# Side-chain swaps in a minibinder against a KEOPS complex subunit

The target is a KEOPS complex subunit from Pyrodictiaceae, or possibly one domain of it.

Target sequence: MVNSLLARIKVAVRVKGLNEKALAIVEALKPDDKTAPSWLHVVERIEGGDLVLEVEAPLERLGSVRNTVNEILEFLYASLKTIEAIGRESEKKQ

Starting binder sequence: HNIIRIEPVVTVMLGKYEVEVTQVAVVPDSPEPIKAVLDAFSNRSEKAKELSKKFKEEEEAAAQ

Predicted starting complex, target first:
């Protein structure tokens, strides 16, 4: 185990152009941040209408980072499907 | 010894939203940790592409 303090992994997922919808997604994720292990850093932020989700950990936790990011991607998939479905109903405006 | 930085970027579409996945690792410059990281990055890139394809297939089915 050489230089594990220097060996790190970070994954950032940026969803462009969410604008006002980004806040709802961030609020849905915030409670889960409190249960994360101390070595896992999960950050949610909004940058100019983009949603940015970052996961960072030491390299030896690579499997945990992989699982966390895959869960985030599944969450984003479901959330974006819901947002698009709502938008289609609004465009029909009956 | 040496430490290297690996930083691939994958961009996919989930519906009308562009999703950019940036994966960064700082690893020892030796074959085993490099391979482990590249395998994990490929797995996450594959996941993003899988979801993008699934989203498109569902949109096409709904349009039919």
């Amino acid at each position: 185990m050489v230089n594990s303090l220097l060996a790190r992994i970070k994954v950032a997922v940026r969803v462009k152009g969410l604008n006002e919808k980004a806040l709802a997604i961030v609020e849905a994720l915030k409670p889960d941040d409190k249960t994360a292990p101390s070595w896992l850093h999960v950050v949610e932020r909004i940058e100019g209408g983009d949603l940015v989700l970052e996961v960072e950990a030491p390299l030896e936790r690579l499997g945990s980072v992989r699982n966390t990011v895959n869960e985030i991607l599944e969450f984003l998939y479901a959330s974006l499907k819901t947002i698009e479905a709502i938008g289609r109903e609004s465009e029909k405006k009956q | 010894h040496n430490i290297i930085r690996i930083e691939p970027v994958v961009t996919v579409m989930l519906g009308k939203y562009e999703v950019e996945v940036t994966q960064v690792a700082v690893v020892p410059d030796s074959p085993e940790p490099i391979k482990a990281v590249l395998d994990a990055f490929s797995n996450r890139s594959e996941k993003a592409k899988e979801l993008s394809k699934k989203f498109k297939e569902e949109e096409e089915a709904a349009a039919q």

All structures and outcomes here are computed predictions, not measurements, and real binding may differ.

## K54F

Replacing the binder's helical K54 with phenylalanine is predicted to be deleterious. Either side chain rests against target Y77, so the ring finds no new partner, while binder N43 stops packing against target R66. The starting sequence remains the working design.

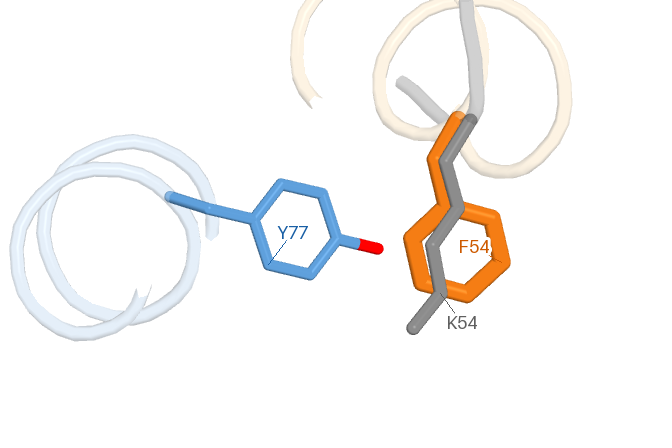
K54F beside target Y77, with the old side chain gray, the new one orange and target residues blue. Dashes in these pictures mark polar contacts in a single prediction; the description keeps to bonds found in a majority of the models.

## G15R

With G15R, the design is far less likely to bind, by the model. This loop glycine has no stable target contact, and the variant cannot be placed reliably. The turn may need a backbone conformation that glycine adopts more easily than arginine, and G15 stays.

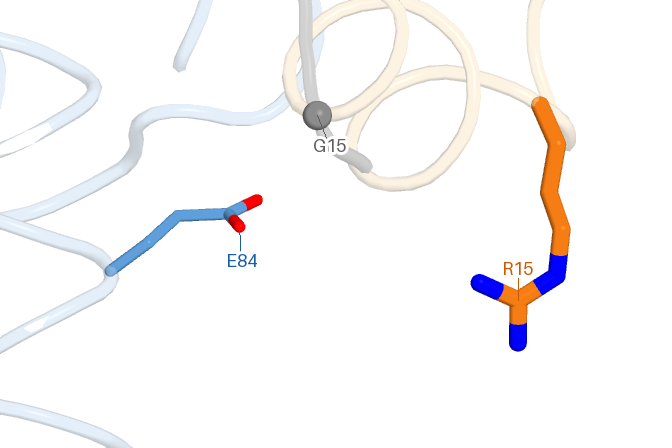
G15R overlaid on the earlier design's pose, with target E84.

## V9T + E46K

Together, V9T and E46K are predicted to be beneficial. Neither position, in the second strand and the helix respectively, holds a target contact before or after. Elsewhere, binder E18 gains a salt bridge to target K16 and binder Q23 meets target I9, while binder Y17, F41 and R44 lose contacts. The benefit may be indirect and cannot be assigned to either swap. Both enter the working design.

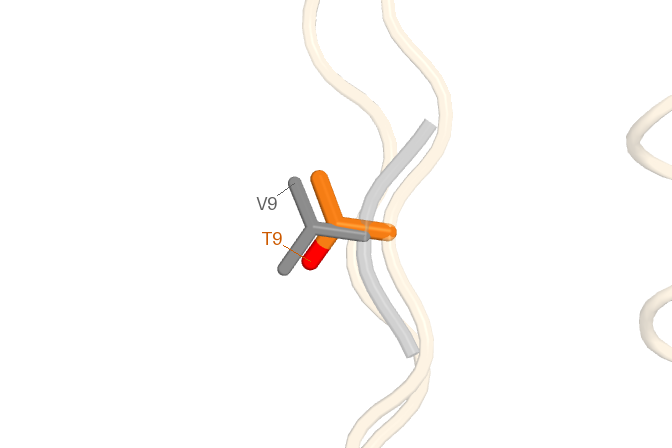
V9T, with no target residue near enough to draw.

## L14Y

The second-strand swap L14Y is predicted to be strongly deleterious. Leucine touches target L80, and tyrosine also reaches target L76 and Y77, but binder V21 separates from target V13 and binder I3 from target L6. A hydroxyl may be costly to bury in this largely nonpolar patch. Leucine is retained.

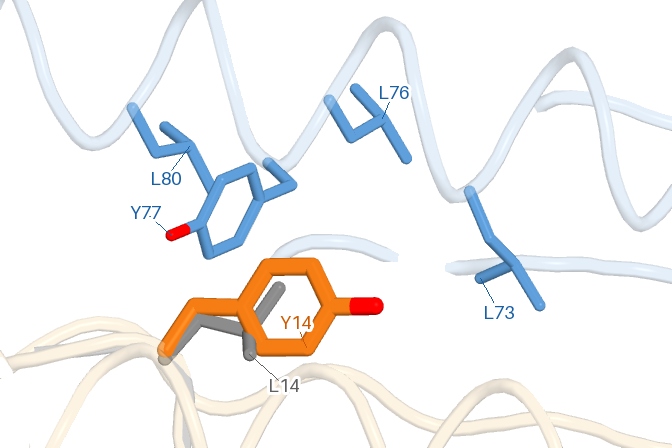
L14Y among target L73, L76, Y77 and L80.

## P28V

P28V makes binding less likely, by the model, and is dropped. Proline, at the end of the third strand, only grazes target A7 and L59. Valine makes no lasting contact, and binder I3 loses its packing against target L6. Proline's rigidity may help position this end of the binder.

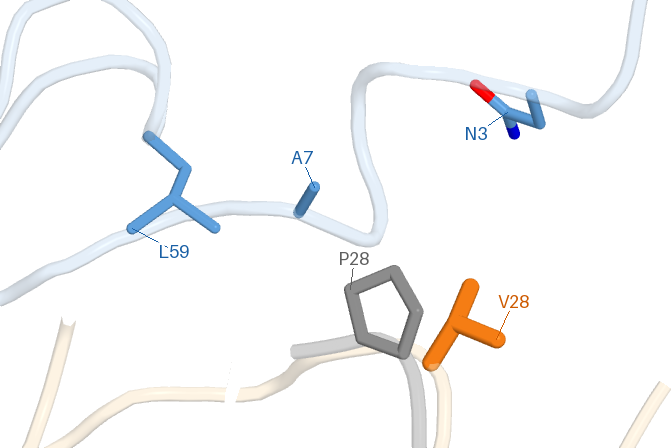
P28V with target N3, A7 and L59.

## R44I

In the binder's helix, R44I is predicted to be beneficial. Arginine lies against target V11 and V69, whereas isoleucine meets target R66 and V69. Binder F41 also regains target I9, and binder K47 regains target L73. A nonpolar side chain plausibly suits these valines and avoids a positive charge beside target R66. The working design takes I44.

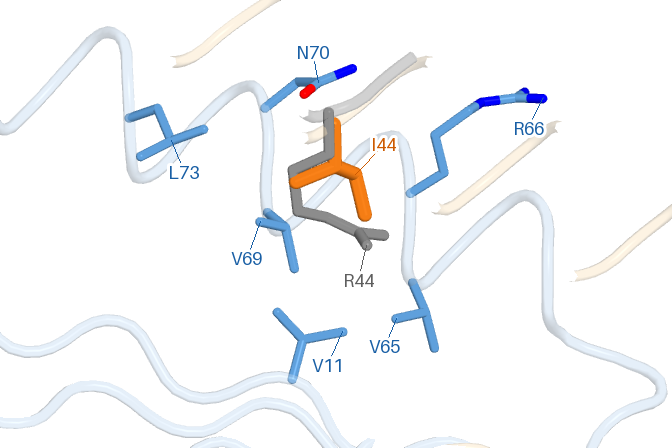
R44I amid target V11, V65, R66, V69, N70 and L73.

## F55D

The prediction for F55D is neutral. The helical phenylalanine covers target Y77, L80, K81 and E84, of which aspartate keeps only Y77. Binder Y17 gains contacts with target V15 and E84, which may compensate. The ring seems less essential than its broad footprint suggests, although the working design keeps it.

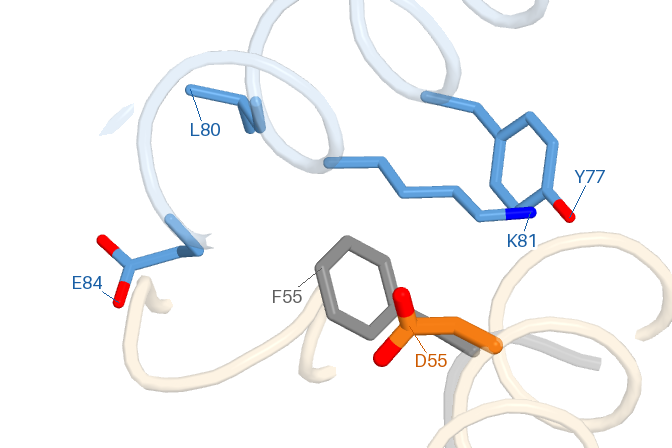
F55D facing target Y77, L80, K81 and E84.

## L14F

L14F leaves the design about as likely to bind, by the model, and is not adopted. Like tyrosine, phenylalanine extends the contact from target L80 to L76 and Y77. The contrast points to tyrosine's hydroxyl, more than its ring, as the earlier liability, though the working design has since acquired I44.

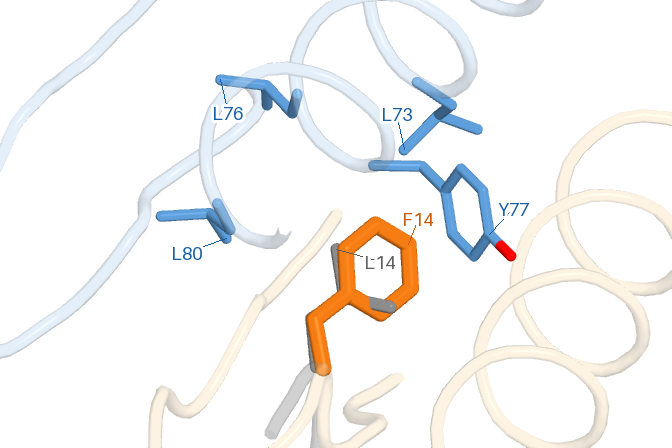
L14F among target L73, L76, Y77 and L80.

## I44W + F55V

Combining I44W with F55V is predicted to be neutral. Tryptophan keeps isoleucine's partners, adds target V11 and V65, and hydrogen-bonds to the backbone of target R66. Valine retains only target Y77 from phenylalanine's patch. A gain could be offsetting a loss, or both swaps could simply be tolerated. Neither is carried forward.

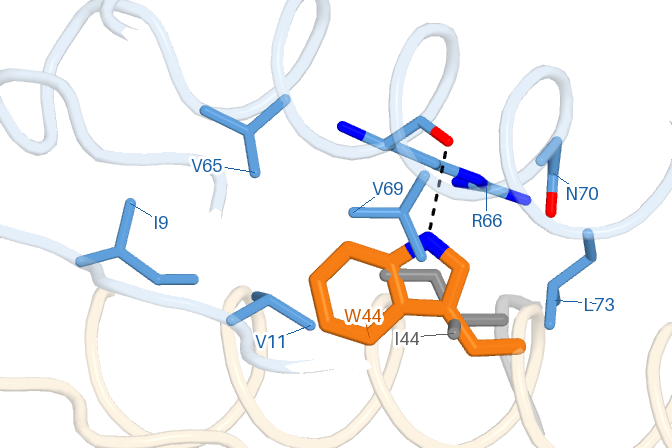
I44W with target I9, V11, V65, R66, V69, N70 and L73.

## V19E + L51F

The design carrying V19E and L51F is much less likely to bind, by the model, and is set aside. Binder V19 normally meets target V15, and binder L51 sits against target L73, E74 and Y77, but the variant has no dependable placement. Burying a charge on the strand or crowding the helix could each be responsible.

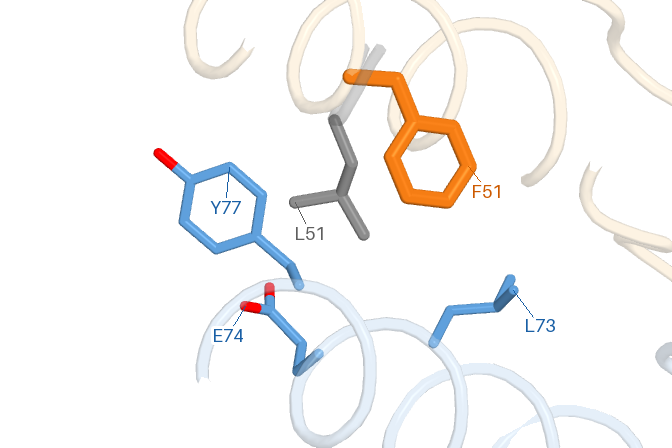
L51F superimposed on the earlier design's pose, with target L73, E74 and Y77.

## K16H + Y17D

K16H paired with Y17D is predicted to be highly deleterious. Binder K16 only brushes target E84, whereas binder Y17 lies across target G17, L18 and L80. The model finds no convincing arrangement for the variant. Losing the aromatic cover is a plausible cause, but the histidine's part is unresolved, and both swaps are discarded.

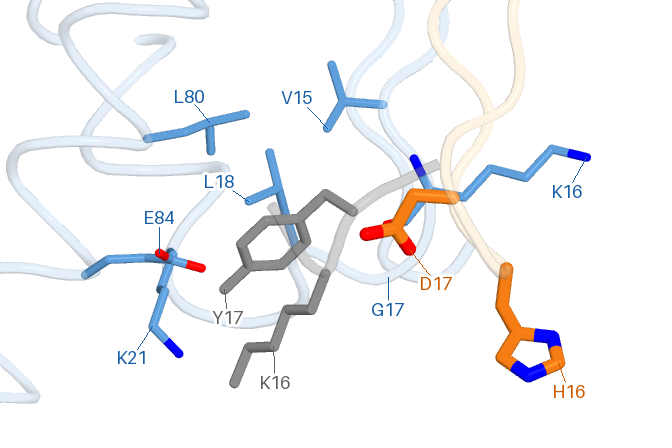
K16H and Y17D laid onto the earlier design's pose, with target V15, K16, G17, L18, K21, L80 and E84.

## E18D

Shortening binder E18 to aspartate has a neutral predicted effect. Both residues pack against target K16 and share a backbone hydrogen bond with it. Such strand pairing does not depend directly on side-chain length, which probably explains the tolerance. E18 stays.

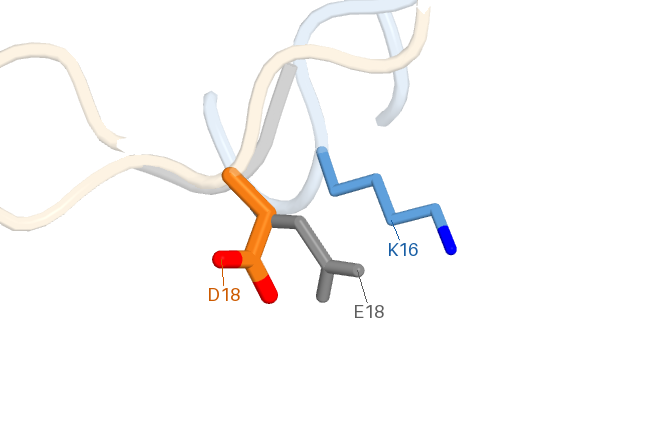
E18D alongside target K16.

## E58Q

By the model, E58Q makes binding neither more nor less likely. The helical glutamate hydrogen-bonds to target Y77 and forms a salt bridge with target K81, while glutamine hydrogen-bonds to both. A polar group appears sufficient here without the charge. The working design is unchanged.

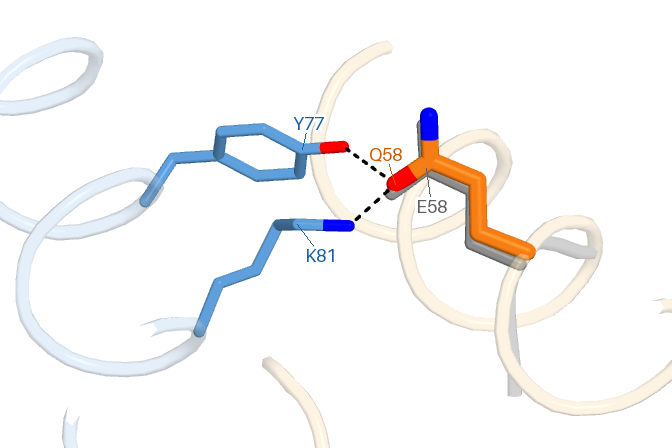
E58Q next to target Y77 and K81.

## V10M

V10M is predicted to be beneficial and joins the working design. Neither residue at this second-strand position makes a sustained target contact. However, binder Y17, Q23 and I44 pick up target V15, I9 and V11 respectively, while binder F41 loses target I9. Methionine may adjust the binder's own packing, though the contacts do not establish this.

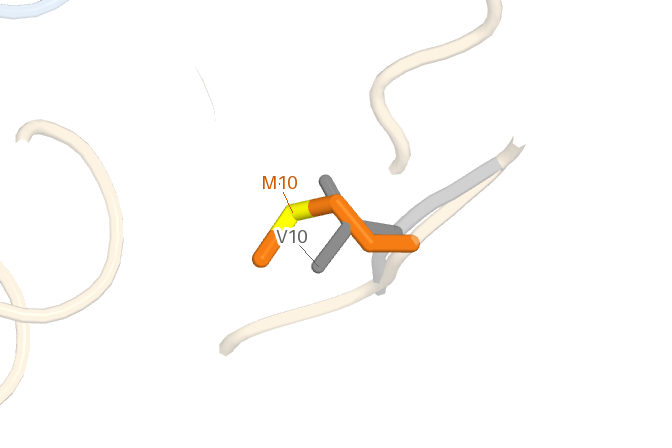
V10M, with no target residue close enough to show.

## I3L

The first-strand swap I3L is predicted to be neutral. Isoleucine skims target N3 and L6, and leucine packs more fully against them. Binder E59 gains a salt bridge to target R88, but binder I44 loses target V11. Closer contact at this edge brings no evident net gain, and I3 remains.

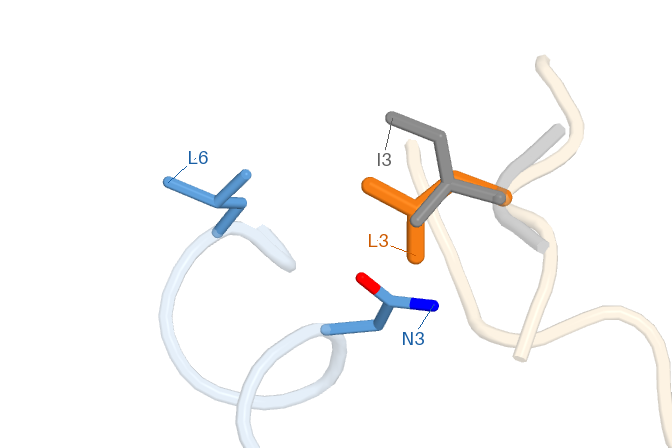
I3L near target N3 and L6.

## I44R

Restoring arginine through I44R makes the design far less likely to bind, by the model. Arginine keeps target V11 and V69 but loses target R66. Binder V37 also parts from target L62, and binder K47 from target L73. This supports the inference that a positive charge fits poorly here, and isoleucine is kept.

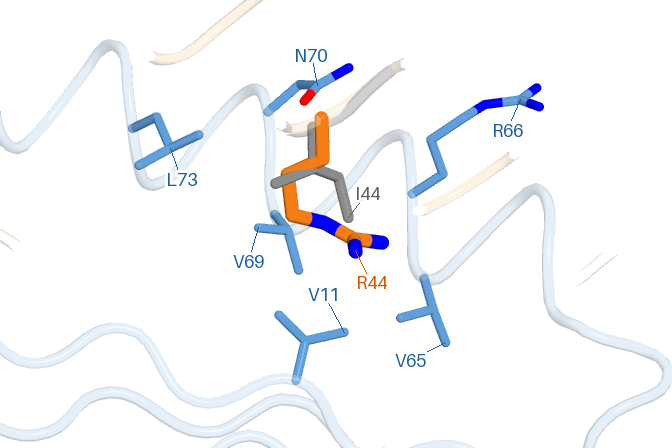
I44R amid target V11, V65, R66, V69, N70 and L73.

## K47L

For K47L, the predicted effect is neutral. Leucine preserves the helix's packing against target N70 and L73 but gives up lysine's contact and salt bridge with target E74. That charge pair therefore seems dispensable when the other packing persists. The swap is not retained.

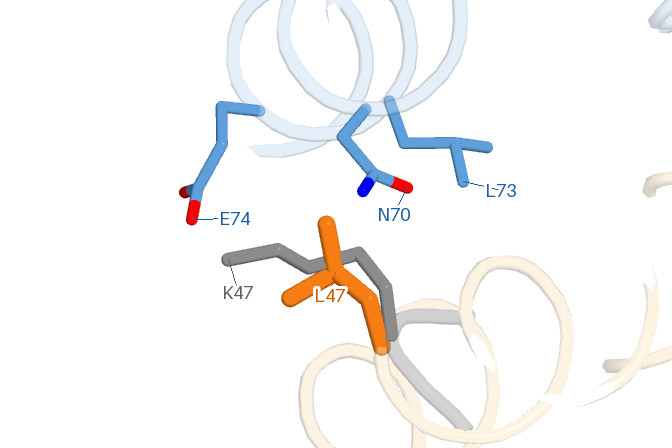
K47L facing target N70, L73 and E74.

## V9T + V10M + R44I + E46K

The best design overall combines these swaps and is far more likely to bind than the starting one, by the model, with a confidently predicted interface.

Final binder sequence: HNIIRIEPTMTVMLGKYEVEVTQVAVVPDSPEPIKAVLDAFSNISKKAKELSKKFKEEEEAAAQ

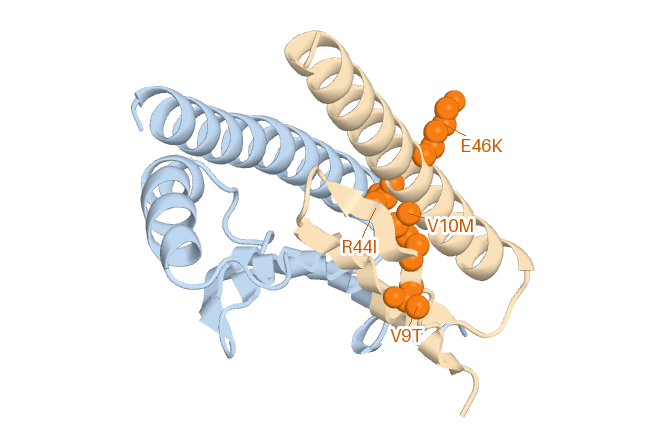
The whole final complex, with the target pale blue, the binder pale orange and side chains that differ from the start as orange spheres.

The predictions favor a binder that pairs a strand with the target's strand and lays a helix against its helical face. Binder E18, E20, T22, V24 and V26 make backbone hydrogen bonds along target R8 to K16. Between them, binder V19, V21 and Q23 cover the target's nonpolar strand residues, with the aromatic binder Y17 closing one end.

Along the binder's helix, the clearest preference is for a nonpolar residue at position 44, facing target V11, R66 and V69. Isoleucine is favored over arginine, and tryptophan is tolerated alongside F55V. Binder K47, L51, F55 and E58 continue the interface, although the salt bridges at 47 and 58 and the ring at 55 are each replaceable. Binder position 14 accepts leucine or phenylalanine. Away from the interface, M10 and the T9 and K46 pair are favored.

In the binder, the predictions argue against arginine at 44 or 15, tyrosine at 14, valine at 28 and phenylalanine at 54. They also suggest caution with acidic residues at 17 and 19, although each appears only alongside another swap.